Client: My target is a bacterial HEPN domain-containing protein: MPPEGNDLGSPQDWLARARSNLSLARTLKTEDILWEDLCFQLQQAVEKSIKGVLLHCGVIFPYVHNISQLITLLKTSGIPWLEELDAAADLTEYAVEMRYPGFPEEAVEEDYRQALAIAERVVAWAETIINEANSATAQSPETGES

The starting binder is an antibody Fv, numbered sequentially along each chain: VH: DVQLQESGPSLVKPSQTLSLTCSVTGDSVSNIGRSWIRKFPGNRLEYMGYVSKFLITTYNPSLKSRISITRDTSKNQYYLDLNSVTTEDTATYYCANIQLSYWGQGTLVTVSA VL: DIVLTQSPATLSVTPGNSVSLSCRASQSVDIVLHWYQQKSHESPRLLIKYASERASGIPSRFRGRGRGTRFRLSINSVETEDFGMYFCQQFHELPKTFGGGTKLEIK

Co-folded model of the target and the binder:
């Protein structure tokens, strides 16, 4: 059964889980660990970061692994996003196609390095949005003047 | 819970600027972005635009040269300004959250000489 | 702009019967489509989010289906409180747009 609304946790819970996935992806690679396994962790870090920000902003989101859909939702909800991070959508395949042997094609180290670079920036982006709101004092109105 | 209330003039003359206020009361919500929507006679709805909590604005291209949406966080108020109105701007105007999951009561604005 | 075309424009029904309302998009909106109900002298109320998920407090007689360009809202065993206007709305791309509406009225 799908979870009811208040089972989503806090934005900080999502961010903590995203940081955990990022840390797992940075672990020392052994011969039994596949590059695609590390890339899966990077996809999870991205997905959870975006969902944490959507939750923080009160935006209802569907339960999907499709990062492109989540990015579209960010853009249509007036949430700051760097268009250079649109490439994060390419990580979706690591969460979807791992269910079928032979798909995706075997990841190589370069795939991992590209995914890591993107995931690190997305996690940092999410930390900025979520943590600034938590530690913010009353802001001077930037556009709303009395 | 959060409540939204539109206010402003009910009658505006052609060529003037229509100015409306959306007041937010109830639970404090720090991530308040606001949308403006209008319903014409004949039941057609038009999304006008929004301002997000991050001060990002987006306007319907059909209104882009005439519309401005702003906010005053110290008063918990959001404003719609629509310039150079005509009788075709007669409508009920609503404010809502960005995702349109809850709406104010609406206010009827008539544009006539 | 993505155009949403709703049909029929008016639907007359006897309470207790079931109805189905259509919304077609001019291009794919995936599942990023909401359904709203608006009764006379009330503000729109969210019924269905993301094509098929009932909003909180919405009775199970309301069901949404669809993906891409074709969407339907079904109301099983219409009750007298269900009469009013029904709108679909997409937010897959900006500007967000609404359908022209379907008026559900008593036969």
């Amino acid at each position: 059964m799908p979870p009811e609304g208040n089972d989503l946790g806090s934005p900080q819970d999502w961010l903590a889980r995203a940081r955990s996935n990022l840390s797992l992806a940075r672990t020392l690679k052994t011969e039994d660990i596949l590059w695609e396994d590390l890339c899966f962790q990077l996809q999870q870090a991205v997905e959870k970061s975006i969902k944490g920000v959507l939750l923080h902003c009160g935006v209802i989101f569907p339960y999907v692994h499709n990062i492109s859909q989540l990015i579209t939702l960010l853009k249509t909800s007036g949430i700051p996003w760097l268009e250079e991070l649109d490439a994060a959508a390419d990580l979706t395949e690591y969460a979807v196609e791992m269910r079928y042997p032979g798909f995706p094609e075997e990841a190589v180290e370069e795939d991992y390095r590209q995914a890591l670079a993107i995931a690190e920036r997305v996690v940092a982006w999410a930390e900025t949005i979520i943590n600034e709101a938590n530690s913010a004092t009353a802001q001077s109105p930037e556009t709303g003047e009395s | 819970d959060v409540q939204l209330q539109e206010s402003g003039p009910s009658l505006v003359k052609p060529s003037q600027t229509l100015s409306l206020t959306c007041s937010v009361t109830g639970d404090s919500v720090s991530n308040i972005g606001r949308s403006w929507i209008r319903k014409f006679p004949g039941n057609r709805l038009e999304y006008m635009g929004y301002v997000s909590k991050f001060l990002i604005t987006t306007y319907n291209p059909s209104l882009k040269s005439r519309i401005s949406i702003t906010r005053d966080t110290s008063k918990n108020q959001y404003y719609l300004d629509l310039n150079s109105v005509t009788t075709e701007d007669t409508a009920t105007y609503y404010c809502a959250n960005i995702q349109l999951s809850y709406w104010g009561q609406g206010t009827l604005v008539t544009v006539s000489a | 702009d993505i155009v949403l075309t709703q049909s029929p424009a008016t639907l007359s029904v006897t309470p207790g019967n079931s109805v189905s309302l259509s919304c077609r998009a001019s291009q794919s909106v995936d599942i990023v489509l909401h359904w709203y109900q608006q009764k006379s002298h009330e503000s729109p109320r969210l019924l269905i989010k993301y094509a098929s998920e009932r909003a909180s407090g919405i009775p199970s007689r309301f069901r949404g289906r669809g993906r891409g360009t074709r969407f339907r809202l079904s109301i099983n065993s219409v009750e007298t409180e269900d009469f009013g206007m029904y709108f679909c709305q997409q937010f897959h791309e900006l500007p967000k747009t609404f359908g022209g509406g379907t008026k559900l009225e008593i036969k």

How does it sit?

Consultant: Heavy-chain CDR-H2 lies against target Ser77 to Pro80. Heavy-chain Gln99 and light-chain Tyr50 meet target Ile60, while light-chain CDR-L1 and CDR-L3 reach the target helix spanning Gln69 to Thr76. These structures and all binding effects, however plausible, are predictions rather than measurements.

Client: Light-chain Tyr50 hydrogen-bonds to the target's Ile60 backbone and rests against Ile60, Phe61 and Pro62. What happens to binding with Y50N?

Consultant: It probably deteriorates. No reliable pose emerges, so I can only infer that asparagine is too small to replace the ring.

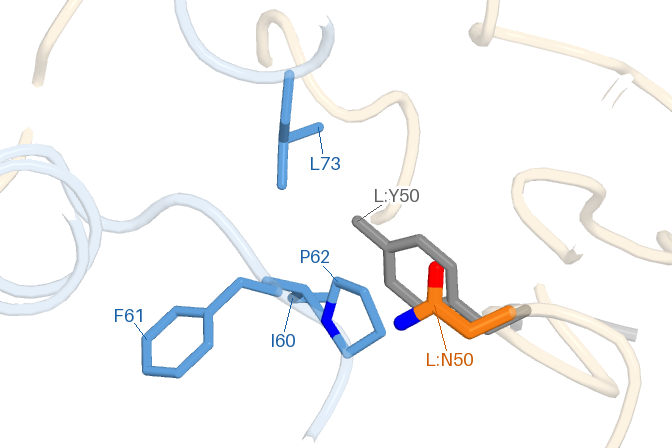
Light-chain Y50N, with the old side chain gray, the new one orange, and target Ile60, Phe61, Pro62 and Leu73 blue. These views use one predicted model apiece and draw its polar contacts as dashes; only those that persist from model to model count as bonds in the text.

Client: Light-chain Val32 has no consistent target contact. Does V32F weaken or strengthen the association?

Consultant: It strengthens it greatly in the prediction and becomes the parent sequence for the next step. The phenylalanine reaches target Gln69 and Thr72, apparently bridging a gap valine cannot.

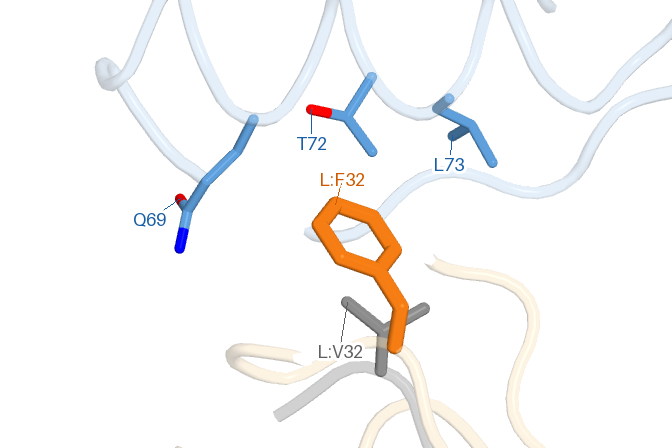
Light-chain V32F beside target Gln69, Thr72 and Leu73.

Client: Heavy-chain Ser52 hydrogen-bonds to the target's Gly78 backbone, and heavy-chain Phe54 nestles among target Cys57, Ile79, Pro80 and Ile129. Is binding preserved with S52N plus F54V?

Consultant: No, predicted binding falls sharply. The binder shifts, its Asn52 has no stable contact, and its Val54 meets target Ala133 instead. Losing both the bond and the hydrophobic packing is the likely cause.

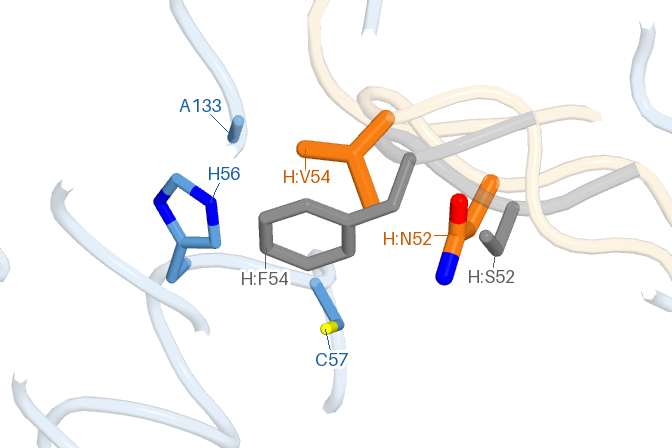
Heavy-chain S52N and F54V near target His56, Cys57 and Ala133, with the old binder superimposed on the new pose.

Client: Heavy-chain Lys53 leans on target His56 and Cys57. True or false: K53Y would outperform the parent sequence.

Consultant: False, they are predicted to roughly tie, so lysine stays. Tyrosine touches target Ala133 and Thr137 instead, perhaps an even trade.

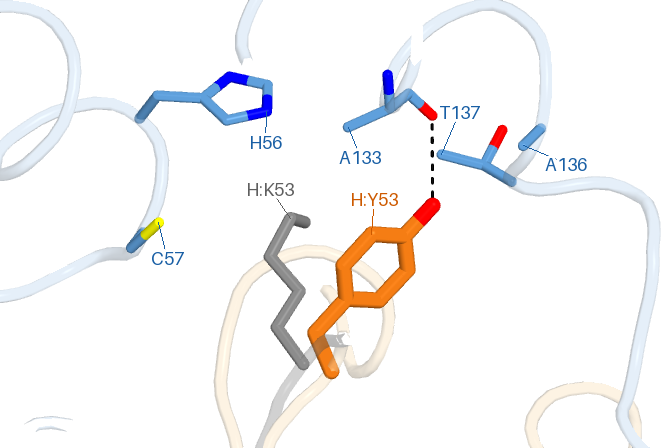
Heavy-chain K53Y among target His56, Cys57, Ala133 and Thr137.

Client: What happens with heavy-chain S52N alone, replacing the serine bonded to target Gly78?

Consultant: Binding probably deteriorates. Asparagine keeps the bond, but the binder moves and loses contacts at target Thr76 and Ser77, suggesting little spare room. The earlier pair fares worse still, so F54V probably adds its own harm.

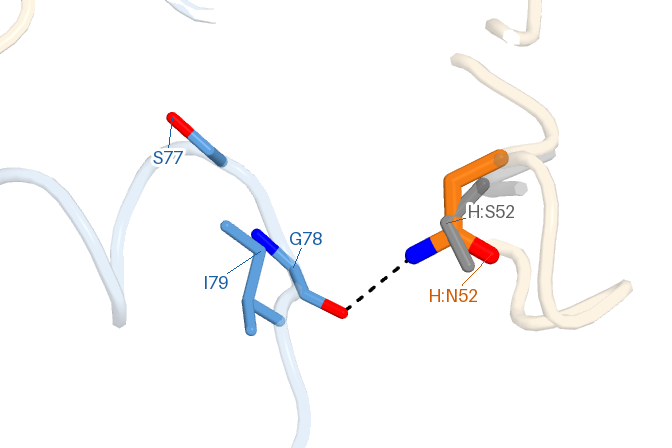
Heavy-chain S52N beside target Ser77, Gly78 and Ile79.

Client: Back to light-chain Tyr50, on target Ile60 to Pro62. Does Y50E weaken or strengthen the association?

Consultant: It is predicted to weaken it. Glutamate only grazes target Ile60 and Pro62, and heavy-chain Gln99 loses its bond to that isoleucine's backbone. A charged group seems a poor substitute for a ring on this nonpolar patch.

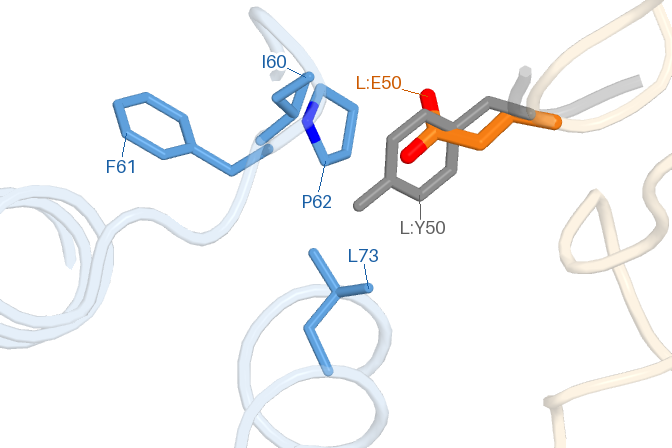
Light-chain Y50E facing target Ile60, Phe61 and Pro62.

Client: Is binding preserved with light-chain Y50Q at that same patch, plus light-chain H92F, where histidine touches target Thr72?

Consultant: No, it is likely reduced. In a shifted pose, the phenylalanine still meets target Thr72, but glutamine retains only target Pro62. Neither change is isolated, though the missing tyrosine fits the earlier losses.

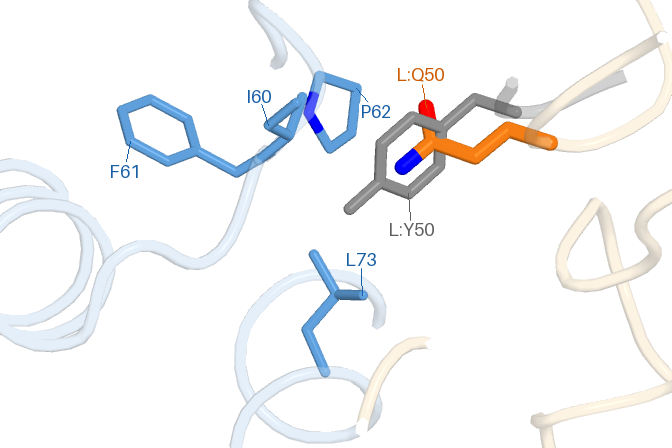
Light-chain Y50Q facing target Ile60, Phe61 and Pro62.

Client: Light-chain Phe91 contacts target Leu73, and its backbone hydrogen-bonds to target Thr76. True or false: F91G would outperform the parent sequence.

Consultant: True, as modelled, and it carries forward. Glycine merely brushes target Thr72 and Thr76, but heavy-chain Tyr50 and Ile56 and light-chain Ile31 gain packing on target Ser77, Gly78 and Gln69, respectively. Removing bulk may let those loops settle closer.

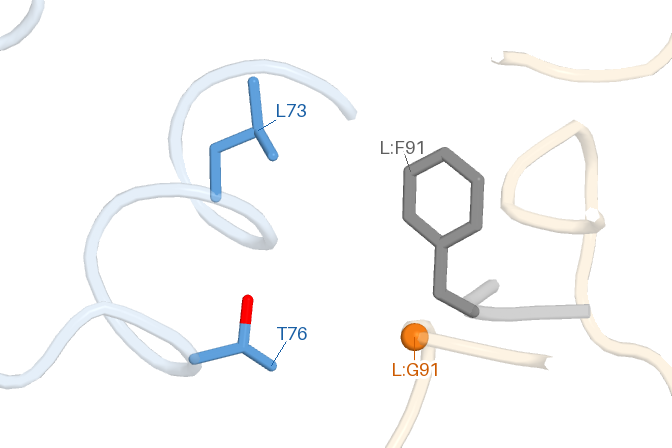
Light-chain F91G near target Leu73 and Thr76.

Client: Heavy-chain Ser52 holds target Gly78, while heavy-chain Thr57 skims target Glu145 and Ser146. What happens with S52K plus T57P?

Consultant: Binding probably deteriorates severely, and no dependable pose remains. Lysine may crowd serine's site, or proline may distort the loop; this step cannot separate them.

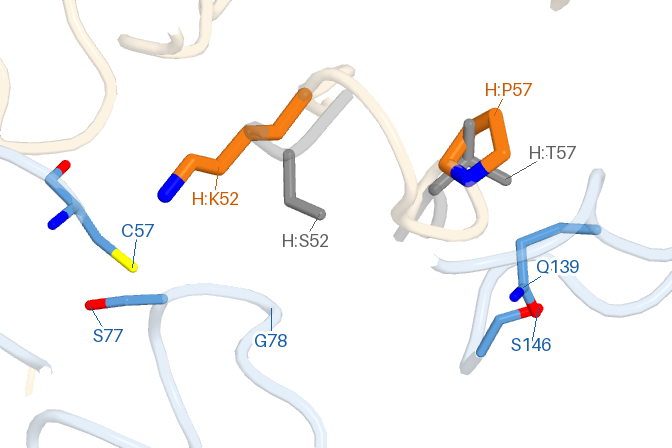
Heavy-chain S52K and T57P superimposed on the earlier pose, near target Ser77, Gly78 and Ser146.

Client: Heavy-chain Tyr50 lies on target Ser77 and bonds to the Gly78 backbone; heavy-chain Phe54 occupies the patch around target Ile79. Does Y50Q plus F54E weaken or strengthen the association?

Consultant: It weakens it in the prediction. The pose moves, with glutamine bonding to the target's Thr76 backbone and glutamate keeping only target Pro80. Lost aromatic packing plausibly explains the combined cost.

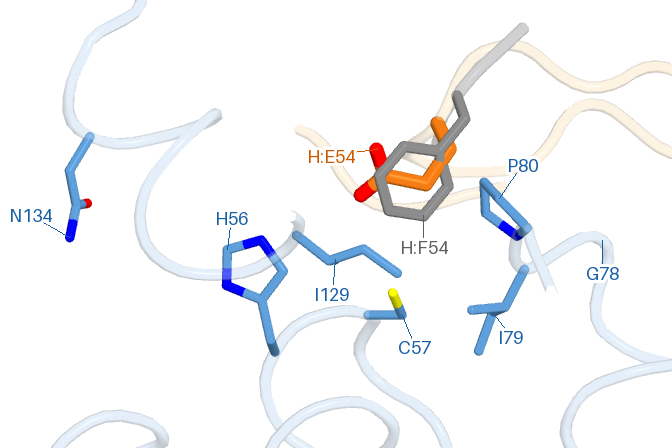
Heavy-chain F54E among target Cys57, Ile79, Pro80 and Ile129.

Client: Is binding preserved with heavy-chain T57L, where threonine skims the target's tail?

Consultant: Yes, predicted binding is essentially preserved, and threonine stays. Leucine finds no lasting contact, so the position looks peripheral.

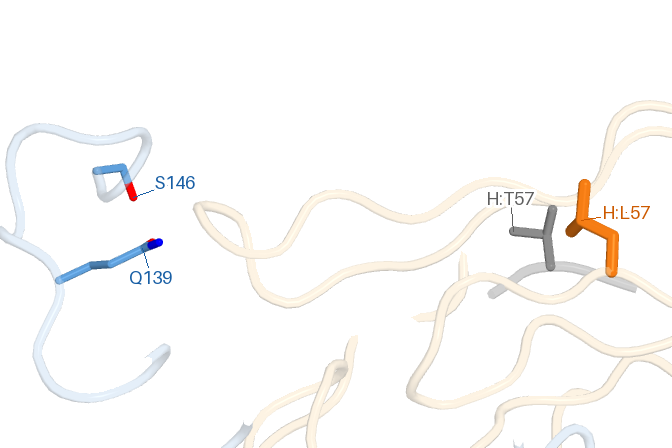
Heavy-chain T57L near target Gln139 and Ser146.

Client: True or false: heavy-chain K53P, replacing the lysine against target His56 and Cys57, would outperform the parent sequence.

Consultant: False, a near tie is expected, and the parent sequence stands. Proline makes no stable contact, suggesting that lysine's packing contributes little.

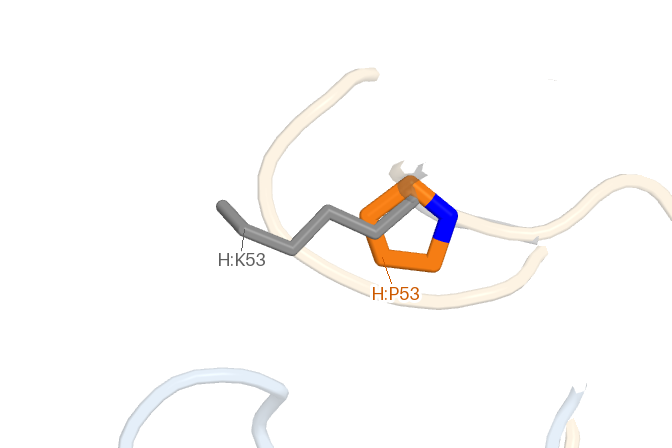
Heavy-chain K53P, with the old binder superimposed on the new pose and no target residue close enough to draw.

Client: Heavy-chain Ile32 rests on target Gly58, and light-chain Lys96 now hardly reaches target Thr76. What happens with heavy-chain I32M plus light-chain K96F?

Consultant: Binding probably improves, and both join the parent sequence. Methionine keeps target Gly58, phenylalanine presses against target Thr76, and heavy-chain Tyr50 gains packing and a backbone hydrogen bond at that threonine. A snugger fit there may be responsible, but neither change can take sole credit.

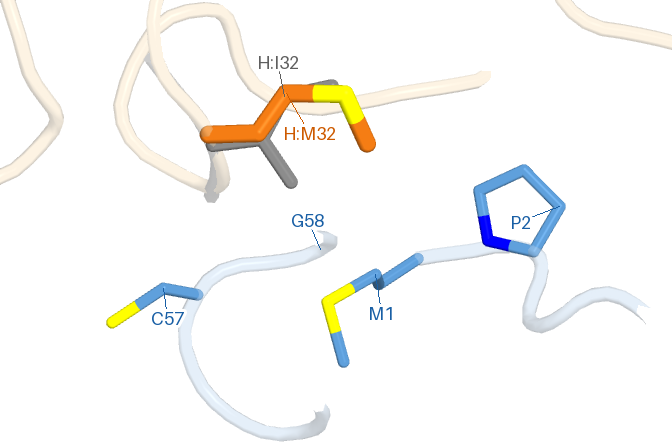
Heavy-chain I32M near target Met1, Pro2, Cys57 and Gly58.

Client: Light-chain Ile31 touches target Pro62 and Gln69; light-chain Phe32 covers target Gln69, Thr72 and Leu73. Does I31E plus F32L weaken or strengthen the association?

Consultant: It is expected to weaken it. Glutamate just grazes target Gln69, leucine scarcely reaches target Leu73, and light-chain Asp30 loses its hydrogen bond to target Gln69. Together they seem to loosen the loop's hold on the helix.

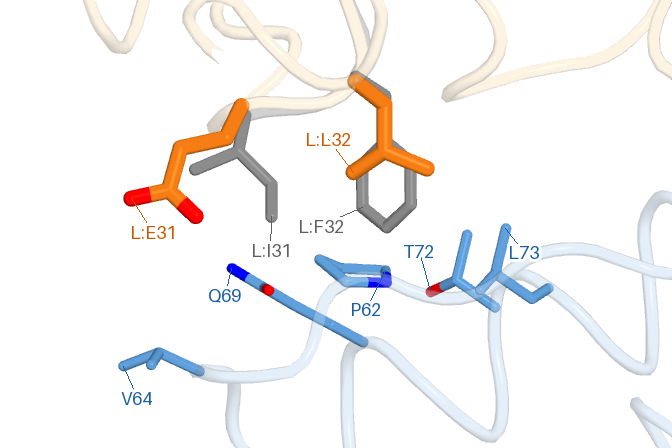
Light-chain I31E and F32L near target Pro62, Gln69, Thr72 and Leu73.

Client: Is binding preserved with light-chain F32V alone, taking the ring off that helix?

Consultant: No, computed binding is reduced. Valine makes no consistent contact, and light-chain Ile31 loses target Gln69, supporting the idea that this position needs reach.

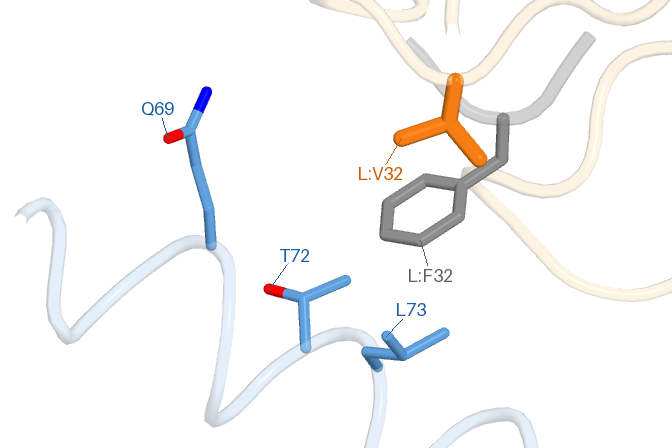
Light-chain F32V beside target Gln69, Thr72 and Leu73.

Client: Which design comes out best?

Consultant: The one with heavy-chain I32M and light-chain V32F, F91G and K96F, predicted to bind far better than the start: VH: DVQLQESGPSLVKPSQTLSLTCSVTGDSVSNMGRSWIRKFPGNRLEYMGYVSKFLITTYNPSLKSRISITRDTSKNQYYLDLNSVTTEDTATYYCANIQLSYWGQGTLVTVSA VL: DIVLTQSPATLSVTPGNSVSLSCRASQSVDIFLHWYQQKSHESPRLLIKYASERASGIPSRFRGRGRGTRFRLSINSVETEDFGMYFCQQGHELPFTFGGGTKLEIK

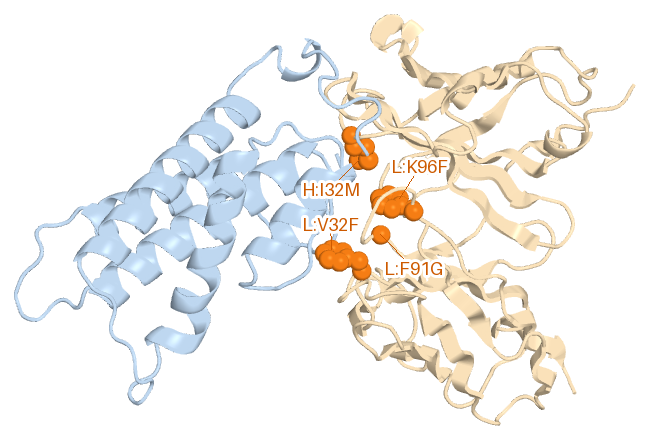
The final complex, with the target pale blue, the binder pale orange and changed side chains as orange spheres.

Client: So what does this target want from a binder?

Consultant: The predictions favor aromatic packing supported by hydrogen bonds to the target's backbone. That means light-chain Phe32 against the helix, light-chain Tyr50 and heavy-chain Gln99 at target Ile60, and heavy-chain Phe54 on the hydrophobic patch around target Ile79. At target Gly78, they favor small, polar heavy-chain Ser52 and, less certainly, heavy-chain Tyr50.

Bulk does not help everywhere: glycine is preferred to phenylalanine at light-chain 91. Light-chain Phe96 and heavy-chain Met32 are supported only as a pair, while heavy-chain 53 and 57 tolerate some substitutions without gain. The predictions argue against enlarging heavy-chain Ser52, or trading the rings at light-chain 32 and 50 and heavy-chain 54 for smaller or charged side chains.